Q: The target is a thiol reductase thioredoxin from Sphingobacterium: MARIIKFEKNDCAPCAQVSAYLDQKGIQYETVNPFDEPDLAARFKIRTVPTVIVLENEEIQHRIIGFKPEELAAIAL

The starting design is a 74-residue minibinder: SDDYFKILLEELQEIANDPNGDNDPSFDVLDVVVRFAAARLSKRQLRIVRRRFRRSKSRTVQRVLRIVQEFINQ

Structure prediction before any mutation:
């Protein structure tokens, strides 16, 4: 089962666009703010937000940087 | 410690190897994550990071090295 993590920050319009897309598709995800959770952000090598990480079996299957509906569509499948 | 050392080296290598690695960074996010990792490295580890990447032409790598240098100087 895939684990989906969206890295975000406050007052981030493209972060909100990613959330709206995922919510509309009924995709469940965790949210992490690198300013609150720098350890997790470091472990996932996050240097920009929004970034969506899709994990399967503890391995990164997708790293989607920015609001990219074409890449986010792959998660829904 | 050794986890953050490996993480930082791998991230810098990925940035240095990516021809688009300097595009569209969130520098506030980059800085907080790098500072978190650098604070947990020994000065020996920090000097290794600096030496390995000091000649990189990446603006993003050079920004990270300025942070690394701050922690060496503490």
């Amino acid at each position: 089962m895939a684990r989906i993590i969206k890295f975000e920050k406050n007052d981030c319009a493209p972060c909100a666009q990613v959330s709206a897309y995922l919510d509309q598709k009924g995709i469940q995800y965790e949210t992490v703010n690198p300013f609150d959770e720098p350890d997790l952000a470091a472990r996932f090598k996050i240097r920009t937000v929004p970034t969506v990480i899709v994990l399967e079996n503890e391995e990164i299957q997708h790293r989607i940087i920015g609001f990219k509906p074409e890449e986010l569509a792959a998660i829904a499948l | 410690s050794d986890d953050y050392f490996k993480i930082l080296l791998e991230e810098l290598q990925e940035i240095a190897n990516d021809p688009n690695g300097d595009n569209d960074p969130s520098f506030d996010v980059l800085d907080v994550v790098v500072r978190f990792a650098a604070a947990r490295l020994s000065k020996r580890q920090l000097r290794i990071v600096r030496r390995r990447f000091r000649r990189s032409k990446s603006r993003t790598v050079q920004r990270v090295l300025r942070i690394v240098q701050e922690f060496i100087n503490q």

Where do they meet?

A: The site spans a helical patch of the target, including P38, D39, A41 and A42, and loops carrying K9, P34, F35 and K45 through V49. The binder faces it with helix 1, helix 2 and the loop between them. All structures and binding outcomes here are computed predictions, not measurements. Each variant is compared with its parent, the best design so far.

Q: What is the verdict on D28N: a help, a hindrance, or neither?

A: A predicted hindrance. In helix 2, D28 forms a salt bridge with target K9 and rests against target F35. The neutral asparagine does neither, only grazing target R47 and T48. Binder S26 loses its hydrogen bonds, while binder P25 and F27 gain contacts. Which of these changes causes the drop is unclear.

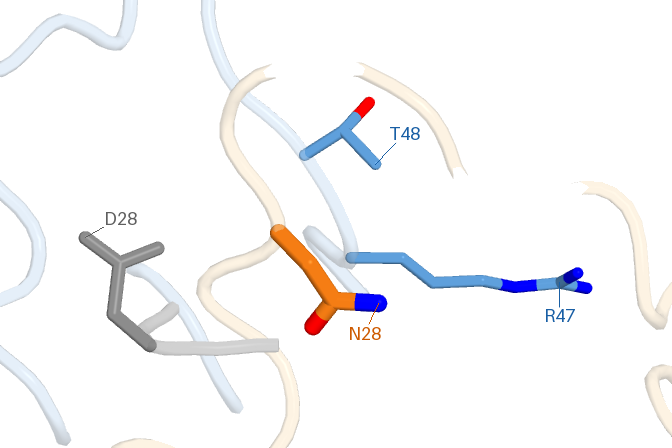
D28N, with the old binder laid onto the new pose, shows the old side chain in gray, the new in orange, and target R47 and T48 in blue. Each close-up shows one of several predicted models, with close polar atoms joined by dashes; the text follows the consensus of the predictions, so the two can differ.

Q: Is the V29R variant a better binder than the parent?

A: No, it is predicted to be far poorer. V29, in helix 2, nestles among target P34, F35, R47 and V49. With arginine, no reliable pose emerges. A long, positive side chain probably cannot fit this largely nonpolar spot beside a target arginine.

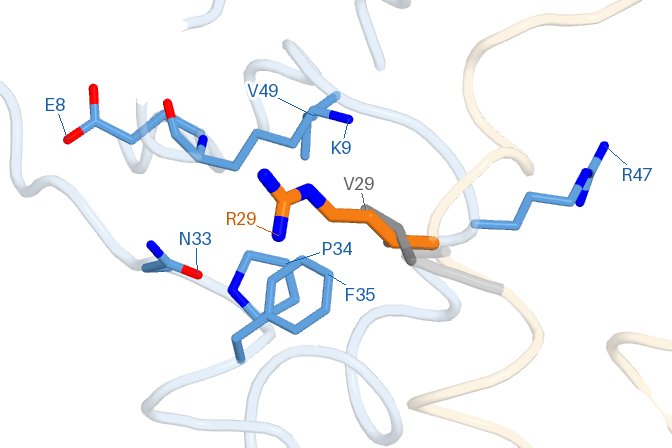
V29R is laid onto the parent's pose, near target P34, F35, R47 and V49.

Q: Good or bad for binding: I15Q?

A: Bad, by prediction. I15, in helix 1, lies against target R47, whereas glutamine hardly reaches it. Arginine has a hydrocarbon stem beneath its charged tip, and isoleucine may cover that stem better than a polar amide can.

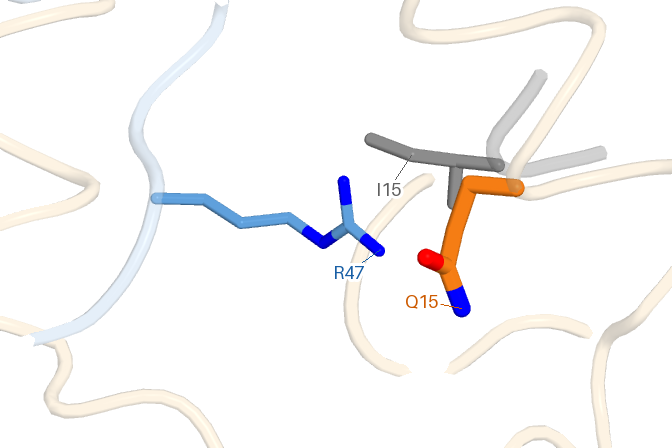
I15Q is shown beside target R47.

Q: Does F36I help, hinder, or do neither?

A: It greatly hinders predicted binding. F36, in helix 2, covers target P38 and D39, but isoleucine reaches only P38. Binder S26 also loses its hydrogen bonds, and new salt bridges elsewhere do not compensate. A broad ring seems to suit this patch better than a shorter, branched chain.

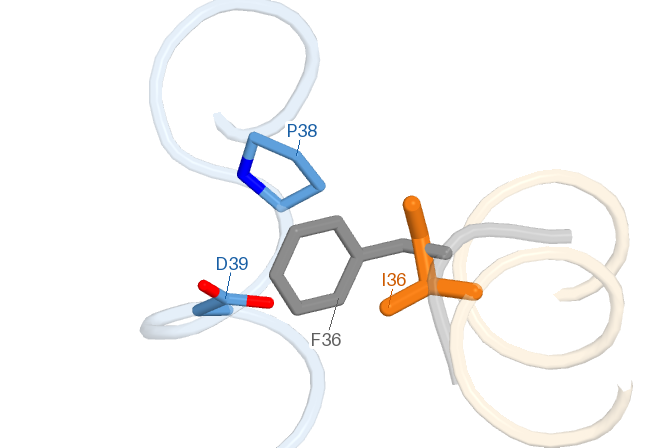
F36I is shown with target P38 and D39.

Q: Does V32W/F36S bind better than the parent?

A: No, its computed binding is far poorer. In helix 2, tryptophan keeps valine's contact with target F35 and adds a hydrogen bond to that residue's backbone. Serine touches target P38 but gives up D39. Losing the ring at 36 is a plausible cause, given F36I, though the pair does not separate the two effects.

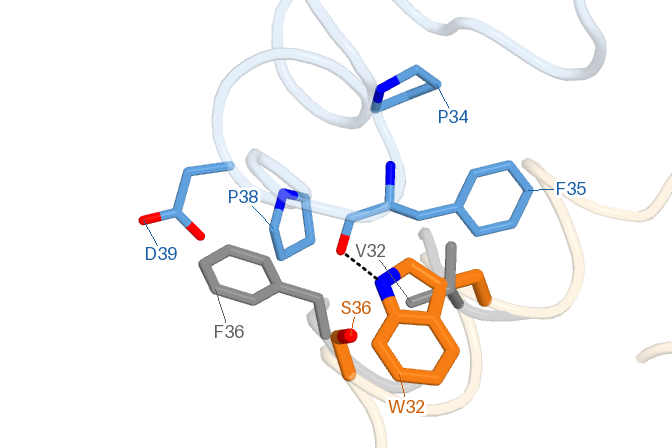
V32W/F36S appears with target P34, F35, P38 and D39.

Q: Is I7V good or bad for binding?

A: Bad, in the prediction. I7, in helix 1, only brushes target A42, R43 and K45, and the smaller valine brushes A42 and K45. Binder S26 loses its bond to the backbone of target V49. Such small changes do not clearly explain the result.

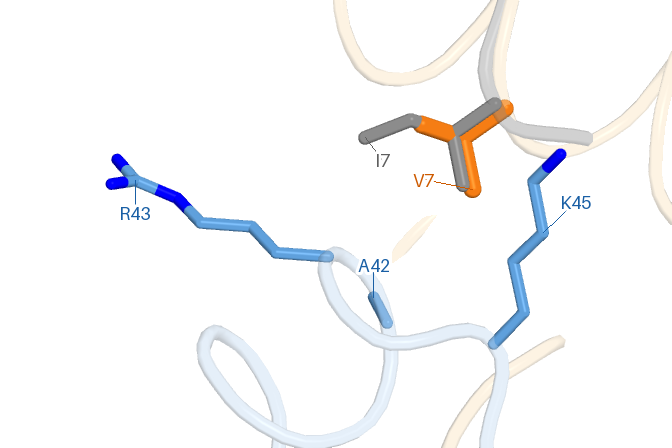
I7V is shown near target A42, R43 and K45.

Q: What about N23R: help, hindrance, or neither?

A: Neither, really, as modelled, so the parent stays. This loop asparagine has no lasting target contact, and arginine merely skims target R47. Binder I7, G21 and F27 gain contacts while binder I15 and S26 lose some, perhaps an even trade.

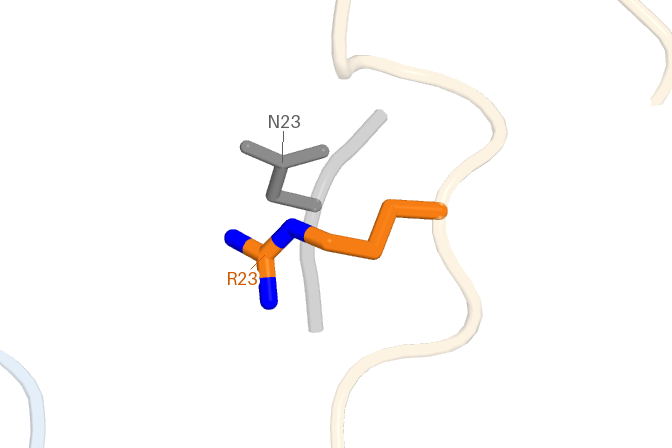
N23R is shown with no target residue close enough to draw.

Q: Is D3Q/L30D a better binder than the parent?

A: No, it is expected to be much poorer. Position 3, near the binder's N terminus, goes from no steady contact to grazing target R43. In helix 2, leucine's packing against target R47 becomes a salt bridge, and the pose shifts. Burying a charge may cost more than the bridge repays, but neither substitution is tested alone.

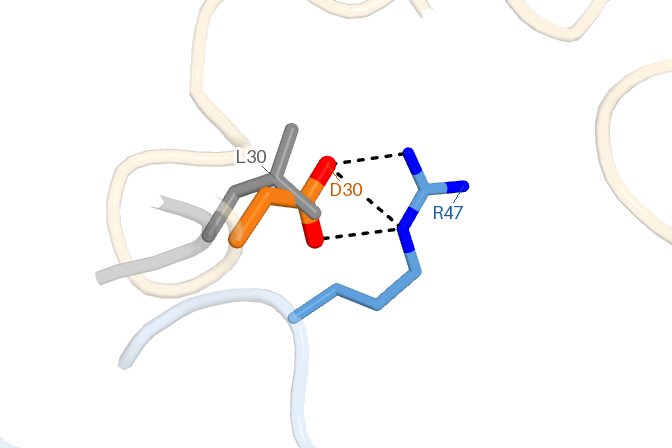
L30D is shown beside target R47.

Q: Good or bad: Y4Q/V32L?

A: Bad for predicted binding. In helix 1, Y4 hydrogen-bonds to target D39, while glutamine only brushes target A42. In helix 2, leucine extends valine's contact with target F35 to P34 and P38. Wider contact does not ensure a better design, and either substitution could be responsible.

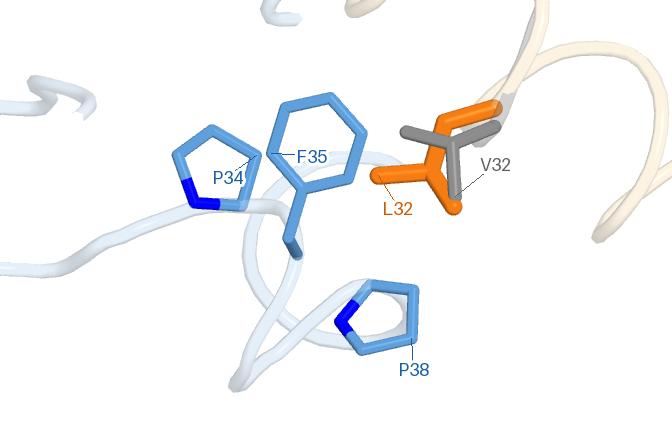
V32L appears with target P34, F35 and P38.

Q: What is the verdict on E14D?

A: Neither help nor hindrance is predicted, and it is not kept. Both acids form a salt bridge from helix 1 to target K45, suggesting that this pairing tolerates a shorter side chain.

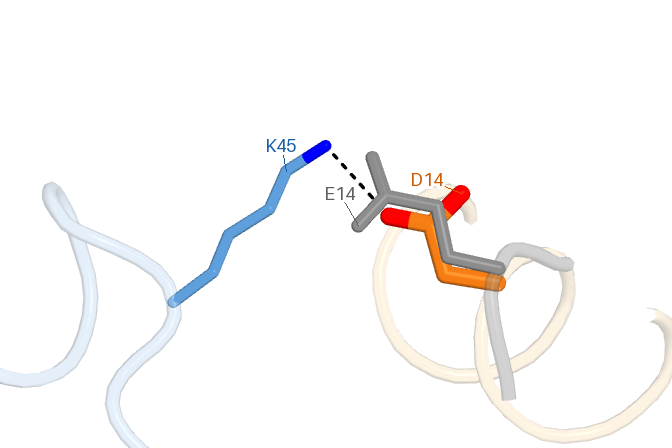
E14D is shown with target K45.

Q: Does E10W/D18Y bind better than the parent?

A: No, its modelled binding is far weaker. Tryptophan in helix 1 replaces a salt bridge to target K45 with packing, and binder E14 loses its bridge to that lysine too. In the loop, tyrosine gives up D18's faint contact with target R47. Removing acids opposite this positive stretch probably hurts, though each substitution's share is unknown.

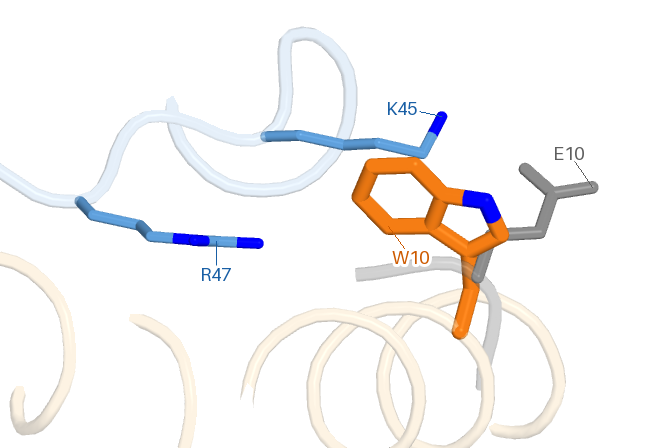
E10W is shown with target K45 and R47.

Q: Is F36P good or bad?

A: Very bad, by prediction. The ring that covers target P38 and D39 is gone, and no dependable pose remains. Proline also lacks the backbone hydrogen used in helical bonding, so it may distort helix 2.

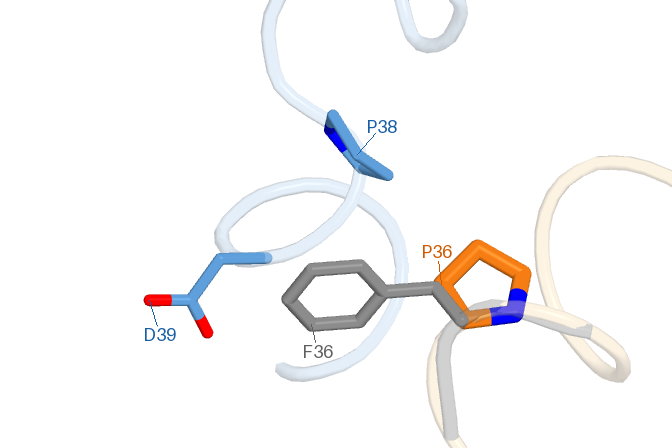
F36P is laid onto the parent's pose, beside target P38 and D39.

Q: Is D3E/F36Y a help, a hindrance, or neither?

A: Neither, as computed, so the parent stands. Glutamate at the previously unengaged position 3 makes a salt bridge with target R43. Tyrosine covers target P38 and D39 as phenylalanine does, consistent with a preference for an aromatic ring there.

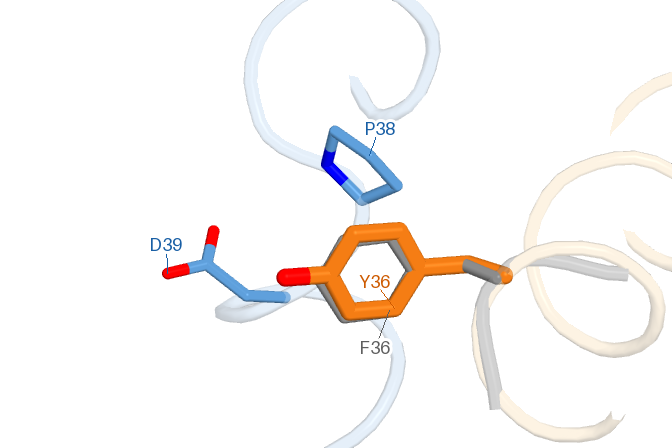
F36Y appears with target P38 and D39.

Q: Is the E11K variant a better binder than the parent?

A: No, it is predicted to be far poorer, with no trustworthy pose. E11, in helix 1, lies against target K45 and forms a salt bridge with target R47. Lysine would put a positive charge beside both, so repulsion is the likely reason.

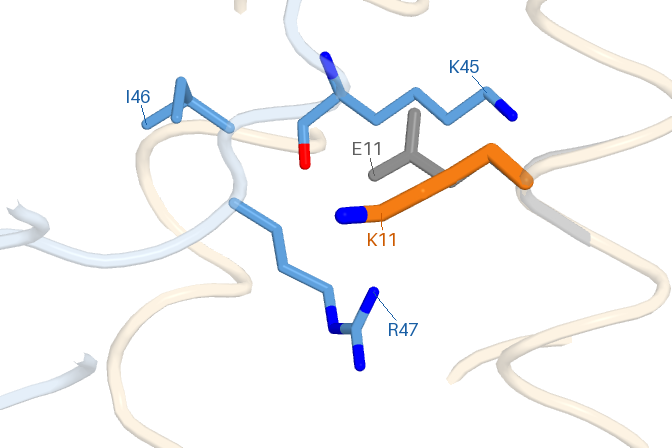
E11K is laid onto the parent's pose, near target K45, I46 and R47.

Q: Good or bad for binding: D28S?

A: Neither, in the prediction, and it is not carried forward. Serine loses aspartate's contacts with target K9 and F35 and grazes R47 and T48, while binder F27 settles against target K9 and C12. The salt bridge therefore looks dispensable. Asparagine makes similar contacts, leaving its poorer result unexplained.

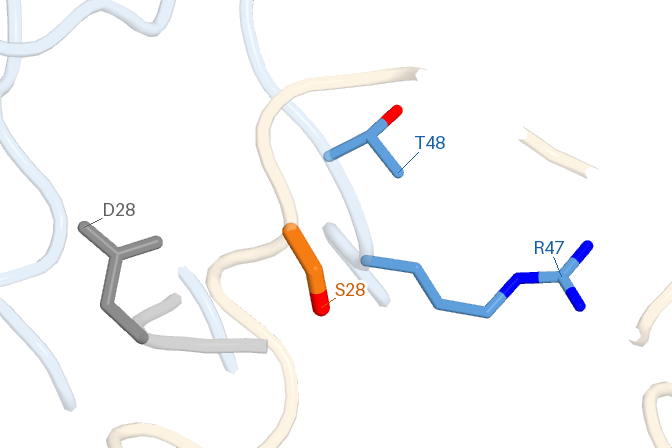
D28S, with the old binder laid onto the new pose, is shown near target R47 and T48.

Q: Does Y4H help or hinder?

A: Neither, as modelled, so tyrosine stays. Histidine preserves the hydrogen bond from helix 1 to target D39, and either polar ring appears able to fill that role.

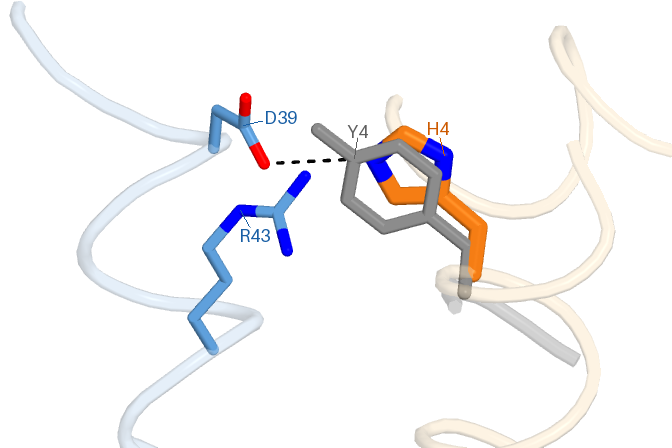
Y4H is shown with target D39 and R43.

Q: Does S26D bind better than the parent?

A: No, they are predicted to be on par, and the parent remains. The loop serine hydrogen-bonds to target T48 and the backbone of V49. Aspartate still rests on T48 but exchanges those bonds for a salt bridge with target K9, which may compensate.

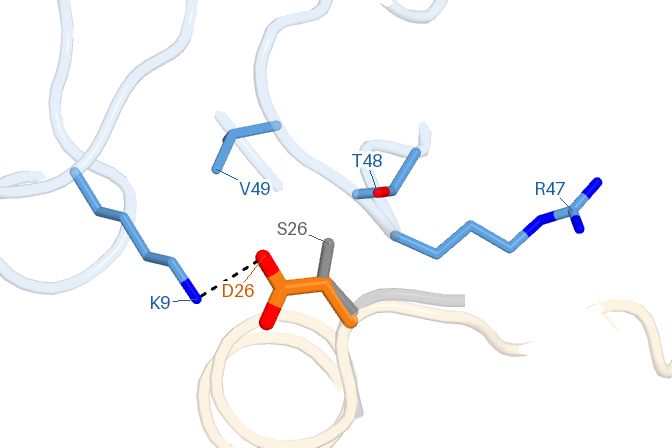
S26D appears among target K9, R47, T48 and V49.

Q: Good or bad for binding: D2V/A37I?

A: Good, by prediction, and this variant becomes the parent. Neither original residue touches the target steadily. Valine near the N terminus now lies against target R43, and isoleucine in helix 2 reaches target A42. Added nonpolar contact plausibly explains the gain, though it cannot be assigned to either substitution.

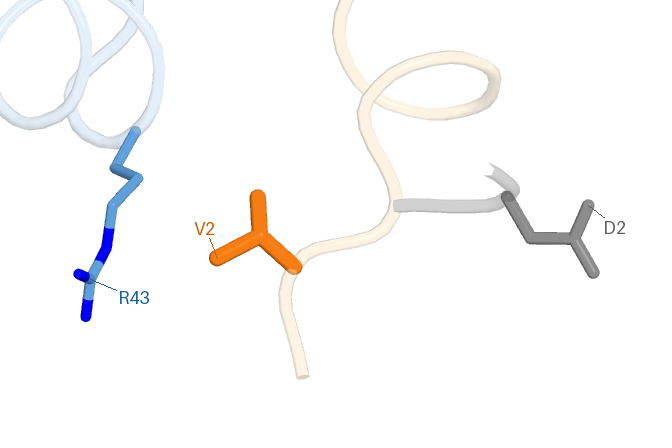
D2V, with the old binder laid onto the new pose, is shown beside target R43.

Q: What is the verdict on E11L: help, hindrance, or neither?

A: A predicted help, and it is kept. Leucine gives up glutamate's salt bridge to target R47 and packs against both K45 and R47, probably along their hydrocarbon stems. Binder D18 now pairs with target R47, and binder D24 hydrogen-bonds to target T48. Unlike lysine, leucine adds no repelling charge, and D18 may take over the lost charge pairing.

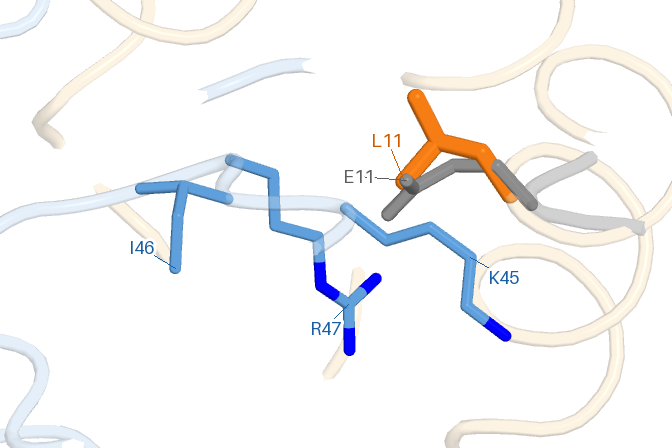
E11L is shown with target K45, I46 and R47.

Q: Which design ranks best overall?

A: The one carrying D2V/E11L/A37I, which has a confidently modelled interface and is predicted to bind far better than the start. Its sequence is: SVDYFKILLELLQEIANDPNGDNDPSFDVLDVVVRFIAARLSKRQLRIVRRRFRRSKSRTVQRVLRIVQEFINQ

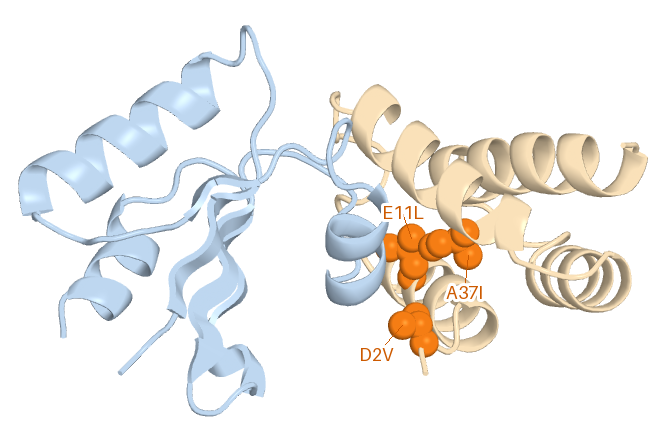
The whole final complex shows the target in pale blue and the binder in pale orange, with the D2V/E11L/A37I side chains as orange spheres.

Q: What does this target want from a binder?

A: The predictions favor a nonpolar face on helix 2. That means a compact valine at 29 against the target's loops, and phenylalanine or tyrosine at 36 over target P38 and D39. Binder L30, V32 and V33 fill out that face, and V2 with I37 extends the packing to target R43 and A42.

Along target K45 and R47, they favor hydrophobic side chains at binder positions 11 and 15, with acids nearby at 10, 14 and 18 to meet the charges. Isoleucine is preferred to valine at binder position 7. There is more latitude elsewhere, since Y4H, E14D, N23R, S26D and D28S each leave predicted binding about level, although D28N lowers it.

The predictions argue against a positive charge at binder position 11 or 29, glutamine at 15, and loss of the aromatic ring at 36. Aspartate at 30 and removal of the acids at 10 and 18 also look risky, though that evidence comes only from paired substitutions.